Recognising a bacterial DUF6883 domain: a case study in helical binder design

The target is a DUF6883 domain-containing protein from Bacteria, and the sequence used here may be one domain of it. It is a small fold of helices and strands. Target sequence: MKIPNANKAVIDSEKLHNYILSPVHPVGRFKAAFFKKLGYSTNNWKVLEQDLRNQILSQNVNEVKLTRYGRKFIIKGFLRGPPKKTVQIVTVWAIIKGENIPRFITAYPGE

The site considered here draws on several parts of that fold. Its helices contribute Glu14, Lys15, Asn18, Tyr19, Val27, Phe30 and Lys31, and its strands contribute Lys65, Thr67, Lys72, Val90, Ala94, Ile105, Thr106, Tyr108 and Pro109. Loops supply His25, Pro26, Arg68, Tyr69 and Glu111. The surface is therefore mixed: greasy and aromatic patches lie among several basic side chains, with a few acidic ones nearby.

The binder is a minibinder of 93 residues, built mostly from helices. Helix 1, near the start of the chain, and helix 4, near its end, are where most of the substitutions below fall. Starting sequence: MKRELRFLIKAFEHFLETLIKRSIKNGDFKNAKKLKKLLKKLKKTAKKDLSDEEVYDDFKEIADEFFDIAKENGGPFSDDFWYFYWEIVFLFE

Folding the sequences together gives this model.
Amino acid sequence: MKIPNANKAVIDSEKLHNYILSPVHPVGRFKAAFFKKLGYSTNNWKVLEQDLRNQILSQNVNEVKLTRYGRKFIIKGFLRGPPKKTVQIVTVWAIIKGENIPRFITAYPGE
Amino acid sequence: MKRELRFLIKAFEHFLETLIKRSIKNGDFKNAKKLKKLLKKLKKTAKKDLSDEEVYDDFKEIADEFFDIAKENGGPFSDDFWYFYWEIVFLFE
Repeated sequence: MKIPNANKAVIDSEKLHNYILSPVHPVGRFKAAFFKKLGYSTNNWKVLEQDLRNQILSQNVNEVKLTRYGRKFIIKGFLRGPPKKTVQIVTVWAIIKGENIPRFITAYPGE
Repeated sequence: MKRELRFLIKAFEHFLETLIKRSIKNGDFKNAKKLKKLLKKLKKTAKKDLSDEEVYDDFKEIADEFFDIAKENGGPFSDDFWYFYWEIVFLFE
């Protein structure tokens, strides 16, 4: 089963640039180090956005949980970065209560 | 999941330490005091057994308190907080 309305998913560009890929964010810098090994940086954050849309949102959802803020979706999948290096990643998405569109929350290394 | 939770708790501690230093550097000693109290709560809660369901309620309460402090400070502080807040919120759910 795929995440509902995957084609309309929101991936906040500021979150990718200023948190996920930021080498200076107090928390995000550890995520940025992981993504740098895959060829992603603040210079090509749009490539990460497109790869999340094309490679991750097309995969089956591994876990769905109802929360007090909406539905949480976990997609564990393989992500191939620009140098064609592939790793397993875990991504977290949410459909906020009262909305019908998935929003990117975070990502971290798989196994 | 407990390993990732432990990592995020440590990251949250580090984040609070950074914000305390920023608050002191900016002369906002009232904000620094609030953040120090919150950090103390977080460290105390982090020592508890993570299999205990009530521990997760404690972390959600700490995150909510952090949100209130961030709202009072607005702007750039708010942006840093929002990215991390939603990650913590959905992790504990």

At the outset, the starting design has no confidently predicted placement on the target. Substitutions are tried one after another, each on the best design so far, called the baseline. Structures and outcomes alike are computed: what follows describes expected changes in binding, and none has been measured.

Trial 1. Binding is evaluated computationally for Phe7→Leu, in helix 1 of the binder, which is predicted to hurt binding. The baseline is unchanged. The substitution replaces an aromatic ring with a smaller, branched aliphatic chain. Neither version is placed confidently on the target, so no contact can be held responsible. The loss of the ring may matter, but at this stage that is only a possibility.

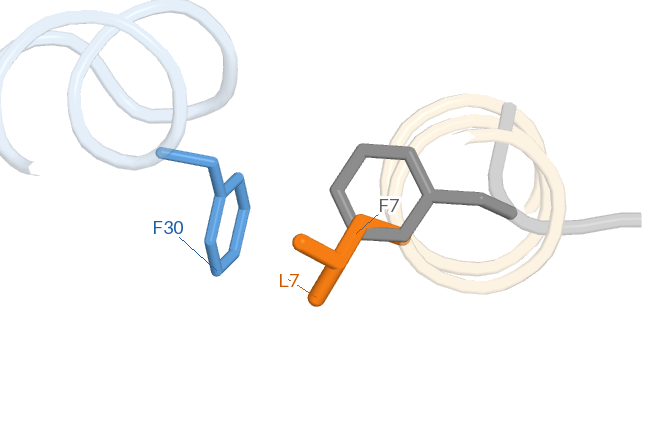
Close-up of Phe7→Leu in the binder, with the old side chain gray, the new one orange and the target's Phe30 blue. The close-ups each come from a single predicted structure, whose polar contacts are dashed; some don't hold up in repeat predictions, and the text doesn't count them.

Trial 2. If Glu93→Trp is introduced at the binder's last residue, in a loop, the computed verdict for binding is impairment, and the baseline stays as it was. A negatively charged side chain gives way to a large, neutral aromatic one. Again there is no dependable placement before or after, so the contacts do not explain the result. Losing the negative charge is one plausible cause, since this target has many basic residues.

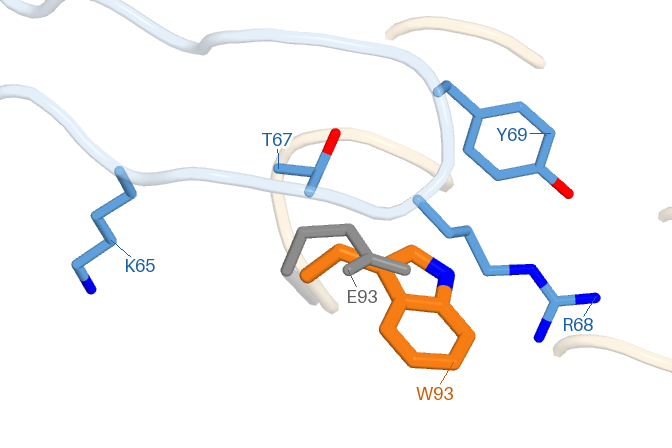
Close-up of Glu93→Trp in the binder, with the target's Lys65, Thr67, Arg68 and Tyr69.

Trial 3. Set against the baseline, Phe90→Gln, in helix 4, comes out worse in the predictions and is not carried forward. The substitution exchanges a nonpolar ring for a polar amide. No confident placement exists for either version, so the local consequences cannot be read. An inference from polarity alone is that Phe90 serves better in a greasy setting than glutamine can.

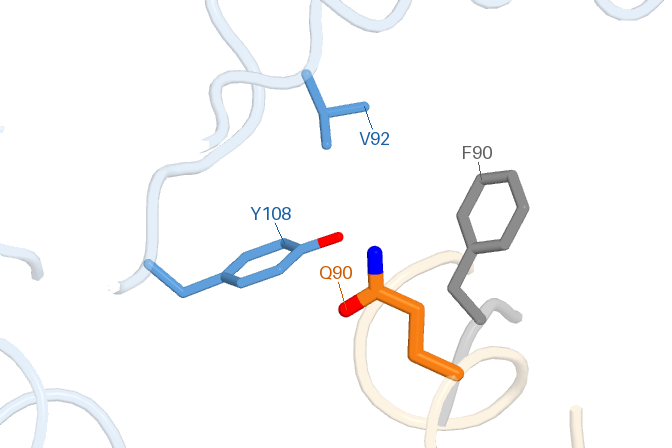
Close-up of Phe90→Gln, with the old binder laid onto the new pose and the target's Val92 and Tyr108 drawn.

Trial 4. For Trp86→Glu, also in helix 4, the model expects binding to rise, and the new design becomes the baseline. Trp86 had no confident placement; Glu86 has one. It forms a salt bridge with the target's Lys15 and rests against Ile105. The likely reason is charge: an acidic side chain suits a lysine in a way that the neutral tryptophan cannot.

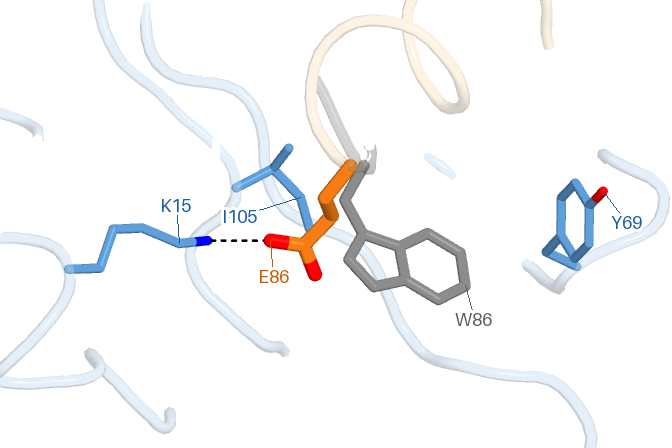
Close-up of Trp86→Glu in the binder, with the target's Lys15, Tyr69 and Ile105.

Trial 5. Binding is evaluated computationally for Glu4→Met and Leu8→Glu together, both in helix 1, and the pair is predicted to help binding. Both substitutions enter the baseline. Glu4 touched the target's Tyr108; Met4 touches Tyr108 and also Val90. Leu8 had no steady contact, whereas Glu8 forms a salt bridge with Lys31 and lies against Tyr108. Elsewhere, the binder's Phe90 gains contact with Lys72 and Glu93 loses contact with Arg68. The new side chains plausibly match their neighbours, methionine beside valine and glutamate beside lysine, but the pair was tried only together, so the gain cannot be divided between them.

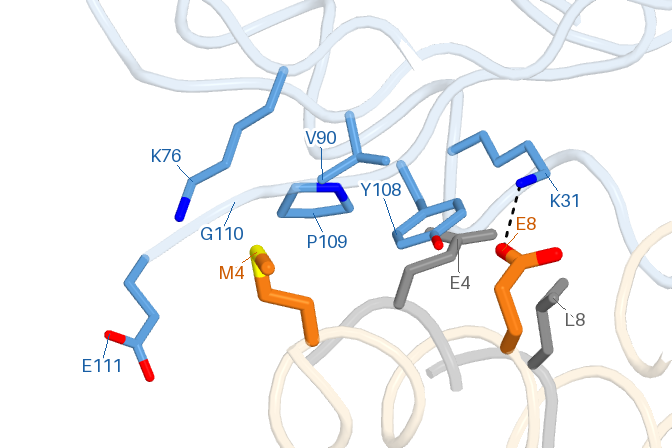
Close-up of Glu4→Met and Leu8→Glu, with the old binder laid onto the new pose and the target's Lys31, Lys76, Val90, Tyr108, Pro109, Gly110 and Glu111 drawn.

Trial 6. If Phe81→Met is introduced near the start of helix 4, the computed verdict for binding is a large improvement, and the baseline now carries it. The local contacts do not account for this. Phe81 lay against the target's Pro26 and Val27, while Met81 meets them only lightly. Gains appear further along the binder: Glu87 comes to rest against Tyr19, and the backbone of Glu93 hydrogen-bonds to Lys72. The smaller, more flexible methionine may let the helix settle better, though that is an inference.

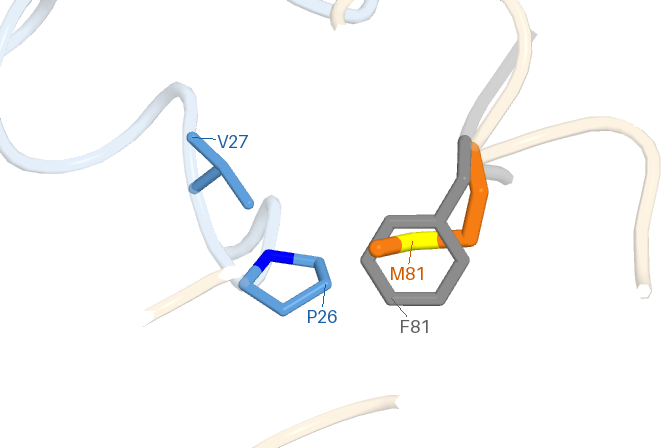
Close-up of Phe81→Met in the binder, with the target's Pro26 and Val27.

Trial 7. Set against the baseline, Tyr83→Phe with Glu93→Gln comes out worse in the predictions, and neither substitution is kept. In helix 4, Tyr83 contacts the target's Glu14, Lys15, Asn18 and Tyr19; Phe83 keeps all of these but Asn18. At the chain end, Gln93 retains the backbone hydrogen bonds to Lys65 and Lys72 and the contact with Thr67. Glu87 loses its contact with Tyr19. One substitution removes a hydroxyl and the other a negative charge; either loss could matter, and the trial does not separate them.

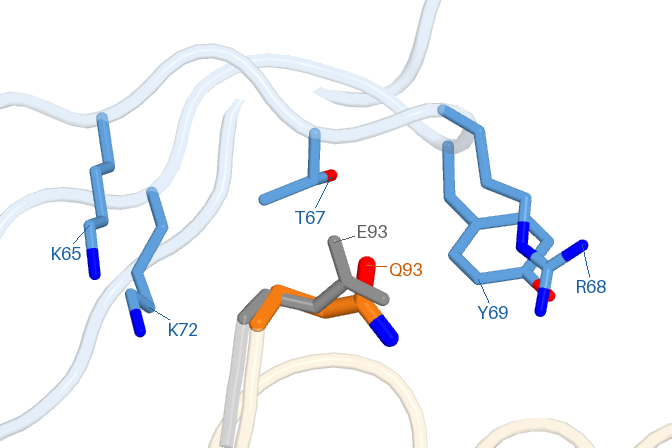
Close-up of Glu93→Gln in the binder, with the target's Lys65, Thr67, Arg68, Tyr69 and Lys72.

Trial 8. For Asp64→Glu, in helix 3, the model expects binding to fall sharply, and the baseline is unchanged. Both side chains are acidic, but glutamate is longer. Asp64 meets the target's Arg68 only lightly, and Glu64 has no steady contact at all, while Met81 gains contact with Pro26. So small a local change does not explain so large a predicted loss.

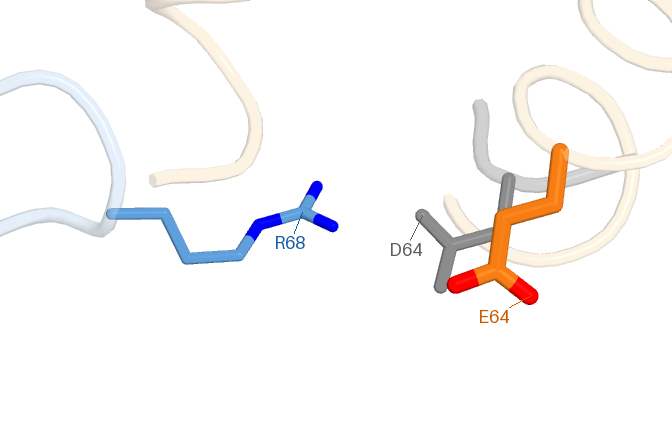
Close-up of Asp64→Glu in the binder, with the target's Arg68.

Trial 9. Binding is evaluated computationally for Lys2→Glu in helix 1 together with Leu91→Lys in helix 4, and the pair is predicted to hurt binding badly. Neither is carried forward. In the baseline, Lys2 has no steady contact and Leu91 only grazes the target's Lys72. With both substitutions, the confident placement disappears. A second lysine near Lys72 would be expected to repel it, which may contribute, but the effect of Lys2→Glu cannot be separated out.

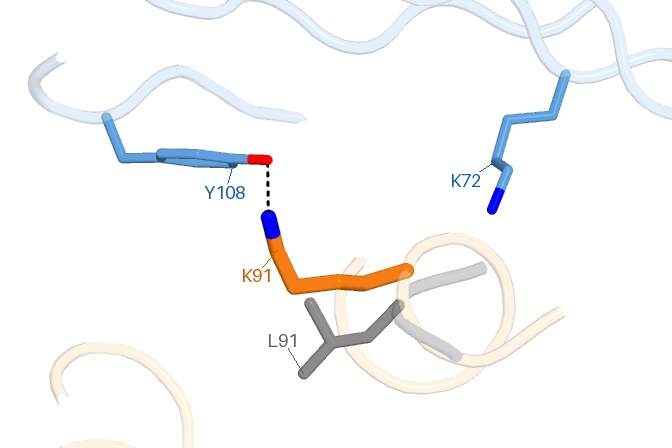
Close-up of Leu91→Lys in the binder, with the target's Lys72 and Tyr108.

Trial 10. If Phe90→Trp is introduced in helix 4, the computed verdict for binding is essentially no change, and the baseline keeps phenylalanine. Phe90 lies against the target's Tyr69, Lys72, Ala94 and Ile105, and its backbone hydrogen-bonds to Lys72. Trp90 keeps all of this and adds Gly70, while the binder's Glu86 loses its contact with Ile105. Both side chains are large and aromatic, which plausibly explains why one can stand in for the other.

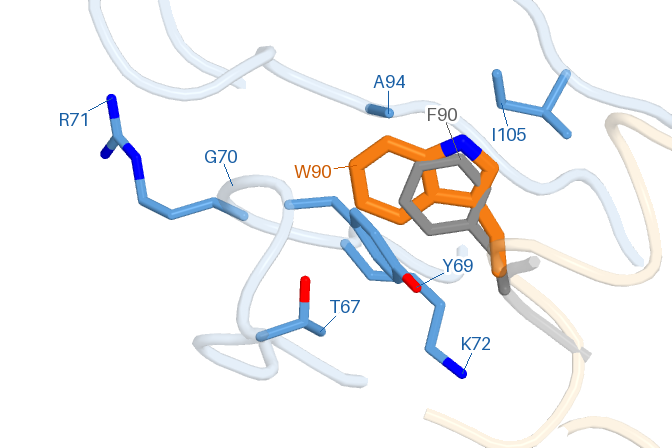
Close-up of Phe90→Trp in the binder, with the target's Thr67, Tyr69, Gly70, Arg71, Lys72, Ala94 and Ile105.

Trial 11. Set against the baseline, Phe84→Tyr, in helix 4, comes out far worse in the predictions and is not kept. Phe84 packs against the target's Val27. Tyr84 still does, and reaches Tyr19 as well, but Glu87 loses its own contact with Tyr19. The substitution adds only a hydroxyl, so a likely reason is that this polar group is poorly suited to a position facing a nonpolar valine.

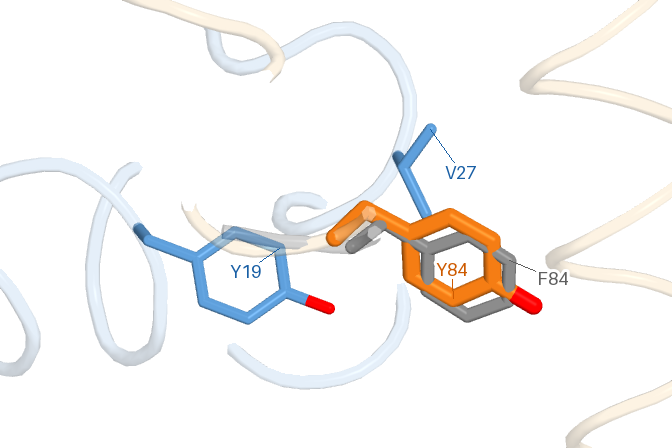
Close-up of Phe84→Tyr in the binder, with the target's Tyr19 and Val27.

Trial 12. For Thr18→His, in helix 1, the model expects binding to fall, and the baseline stays as it was. Thr18 touches the target's Pro26, and so does His18; Met81 gains contact with the same proline. Nothing is lost on this list, so the contacts do not explain the result. Histidine is bulkier than threonine, and that extra size may be unwelcome here.

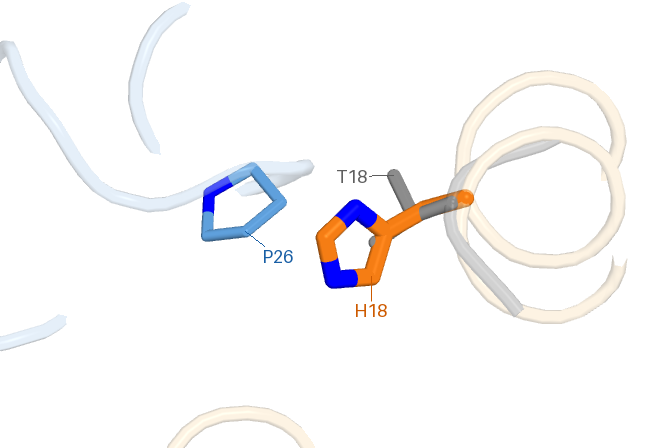
Close-up of Thr18→His in the binder, with the target's Pro26.

Trial 13. Binding is evaluated computationally for Phe7→Tyr, in helix 1, which is predicted to hurt binding badly. The baseline retains Phe7, now seen against the target's Phe30, Lys31, Tyr108 and Pro109. Tyr7 keeps Tyr108 and Pro109 but loses Phe30 and Lys31. The added hydroxyl probably fits poorly in this largely greasy, aromatic setting.

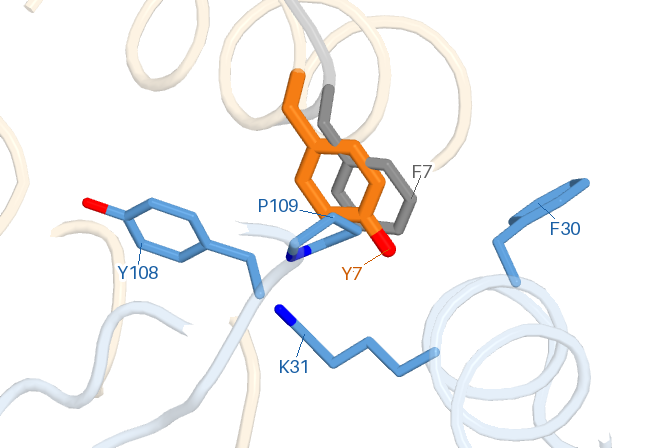
Close-up of Phe7→Tyr in the binder, with the target's Phe30, Lys31, Tyr108 and Pro109.

Trial 14. If Phe7→Tyr and His14→Ser are introduced together in helix 1, the computed verdict for binding is a large impairment, and the baseline is unchanged. Here Tyr7 keeps all four of Phe7's neighbours, and its side chain hydrogen-bonds to the backbone of Phe30 and Lys31. Ser14 still touches Phe30, as His14 does, and its side chain hydrogen-bonds to the backbone of Pro26. The binder's Arg3 also gains hydrogen bonds to Gly110 and Glu111. Against this, Glu87 loses Tyr19 and the backbone of Glu93 loses its bond to Lys72. The new polar contacts evidently do not make up for the change in the prediction; how much is due to His14→Ser remains unknown.

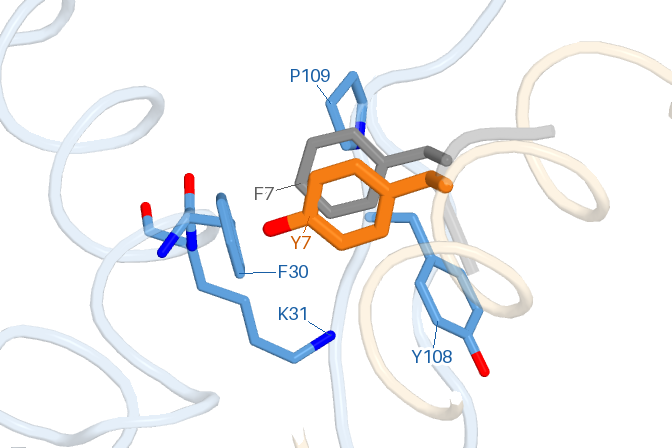
Close-up of Phe7→Tyr, from the trial pairing it with His14→Ser, with the target's Phe30, Lys31, Tyr108 and Pro109.

Trial 15. Set against the baseline, Thr18→His with Phe84→Tyr comes out worse in the predictions, and both are set aside. His18 keeps Pro26, and Tyr84 keeps Val27 and adds Tyr19. Met81 gains His25 and Pro26, and Glu87 trades Tyr19 for Tyr108, while Met4 loses Val90. The additions outnumber the losses, so contacts alone are a poor guide here. The tyrosine hydroxyl beside Val27 again offers a plausible reason, though the histidine may share in it.

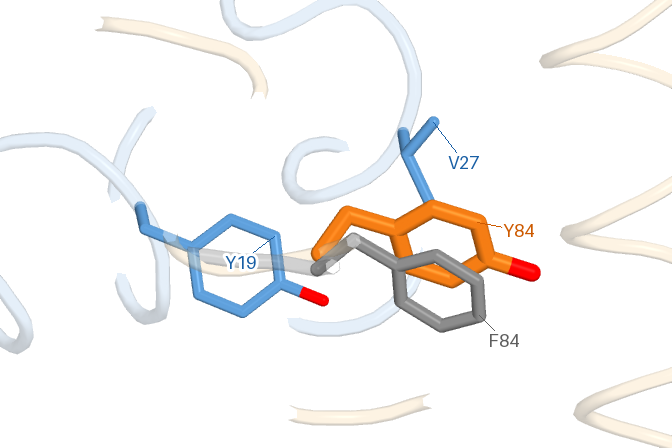
Close-up of Phe84→Tyr, from the trial pairing it with Thr18→His, with the target's Tyr19 and Val27.

Trial 16. For Lys2→Ser with Phe84→Tyr, the model expects binding to fall, and the baseline stands. Lys2 has no steady contact; Ser2 just reaches the target's Glu111. Tyr84 once more meets both Tyr19 and Val27, Met81 gains Pro26, and Glu87 loses Tyr19. The polar group at position 84 may again be the burden, but this pair cannot prove it.

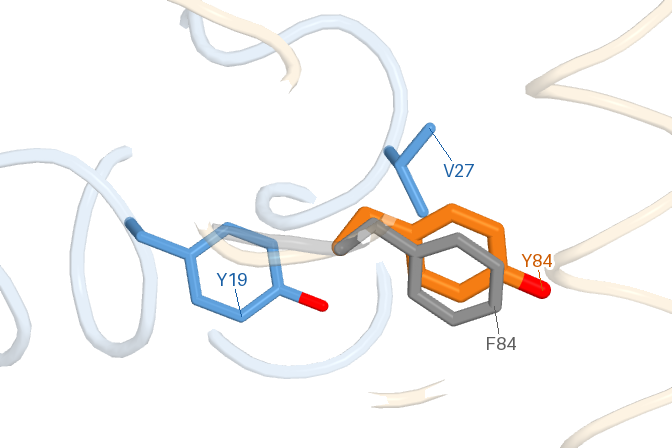
Close-up of Phe84→Tyr, from the trial pairing it with Lys2→Ser, with the target's Tyr19 and Val27.

Trial 17. Binding is evaluated computationally for Phe90→Ser, in helix 4, which is predicted to hurt binding badly, so Phe90 stays in the baseline. Ser90 keeps the backbone hydrogen bond to the target's Lys72 but loses the side-chain contacts with Tyr69, Lys72, Ala94 and Ile105. Arg3 gains a hydrogen bond to the backbone of Gly110, while Met4 loses Val90, Tyr83 loses Glu14 and Glu87 loses Tyr19. The likely reason is size and polarity: serine is too small and too polar to replace the ring.

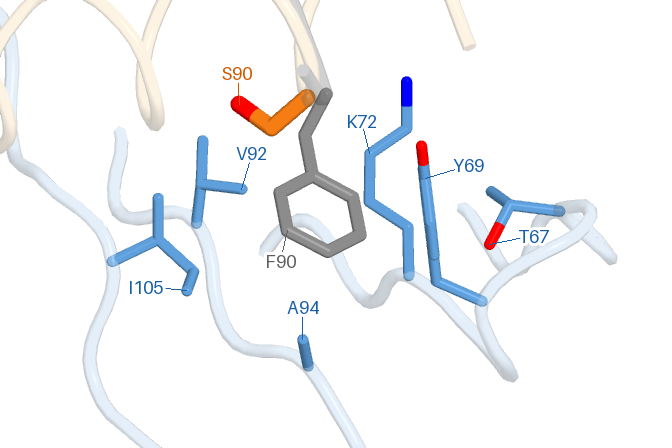
Close-up of Phe90→Ser in the binder, with the target's Thr67, Tyr69, Lys72, Val92, Ala94 and Ile105.

Trial 18. If Glu93→Tyr is introduced at the chain end, the computed verdict for binding is a large impairment, and the baseline keeps glutamate. The backbone of Glu93 bonds to the target's Lys65 and Lys72, and the residue lies against Thr67. Tyr93 gives these up for a backbone bond with Arg68 and contact with Tyr69. Phe7 also loses Phe30, Tyr83 loses Glu14 and Glu87 loses Tyr19. Losing a negative charge amid basic residues is a plausible part of the cause.

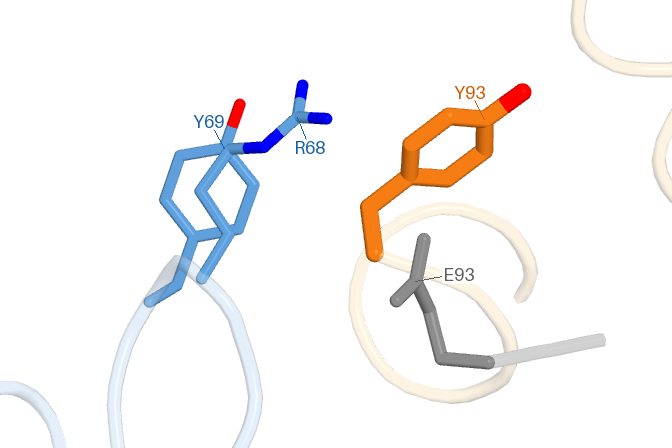
Close-up of Glu93→Tyr, with the old binder laid onto the new pose and the target's Arg68 and Tyr69 drawn.

Trial 19. Set against the baseline, Lys2→Tyr, in helix 1, comes out about equivalent in the predictions, and the baseline is left as it is. Neither Lys2 nor Tyr2 makes a steady contact with the target. A side chain that takes no clear part in the interface would be expected to have little influence on it.

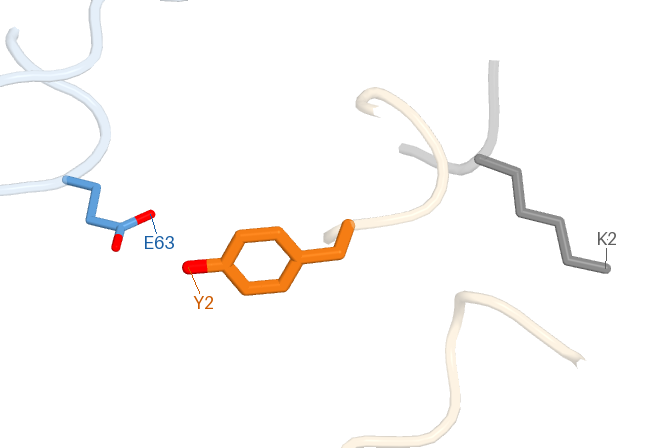
Close-up of Lys2→Tyr, with the old binder laid onto the new pose and the target's Glu63 drawn.

The best design overall is therefore the baseline established in trial 6. It carries Trp86→Glu, Glu4→Met, Leu8→Glu and Phe81→Met, and is predicted to bind far better than the starting design, with a confidently placed interface. Final sequence: MKRMLRFEIKAFEHFLETLIKRSIKNGDFKNAKKLKKLLKKLKKTAKKDLSDEEVYDDFKEIADEFFDIAKENGGPFSDDMWYFYEEIVFLFE

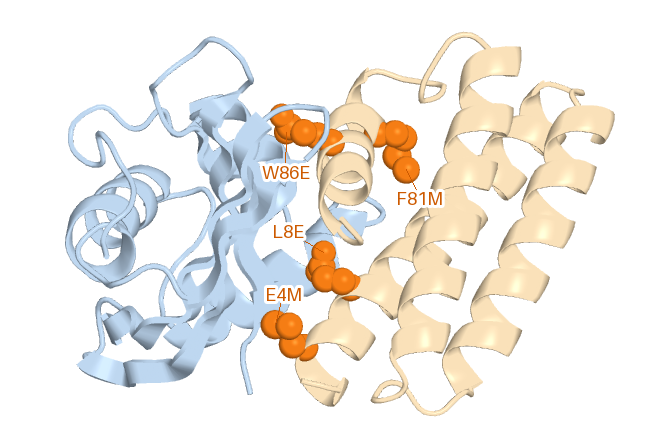
The whole final complex, with the target pale blue, the binder pale orange and the side chains that differ from the start shown as orange spheres.

What this target appears to want is a pair of helices that offer both greasy and acidic side chains. In helix 1, the predictions favor phenylalanine at position 7, against the target's Phe30, Lys31, Tyr108 and Pro109; leucine and tyrosine both fare worse there. In helix 4, they favor a large aromatic at position 90, against Tyr69, Lys72, Ala94 and Ile105: tryptophan is about as good as phenylalanine, while glutamine and serine are not. Position 84, facing Val27, favors phenylalanine over tyrosine, a preference seen alone and consistent with both paired trials.

The acidic side chains answer the target's lysines. Glu86 pairs with Lys15, and replacing tryptophan with it is predicted to help. Glu8 pairs with Lys31, though its benefit was seen only together with that of Met4. At position 93, near Lys65 and Lys72, glutamate is preferred to tryptophan and tyrosine; glutamine also did worse, but only alongside Tyr83→Phe. Added positive charge near Lys72 is best avoided, with the caution that Leu91→Lys was tried only with Lys2→Glu.

Some preferences remain unexplained. Methionine is strongly favored over phenylalanine at position 81 despite its lighter contact, and Asp64 and Thr18 are best left alone. Position 2 tolerates tyrosine and seems loosely constrained. The broader lesson is to match the character of each neighbourhood, and not to trust a longer list of contacts: several substitutions here add contacts or hydrogen bonds and are still predicted to weaken binding.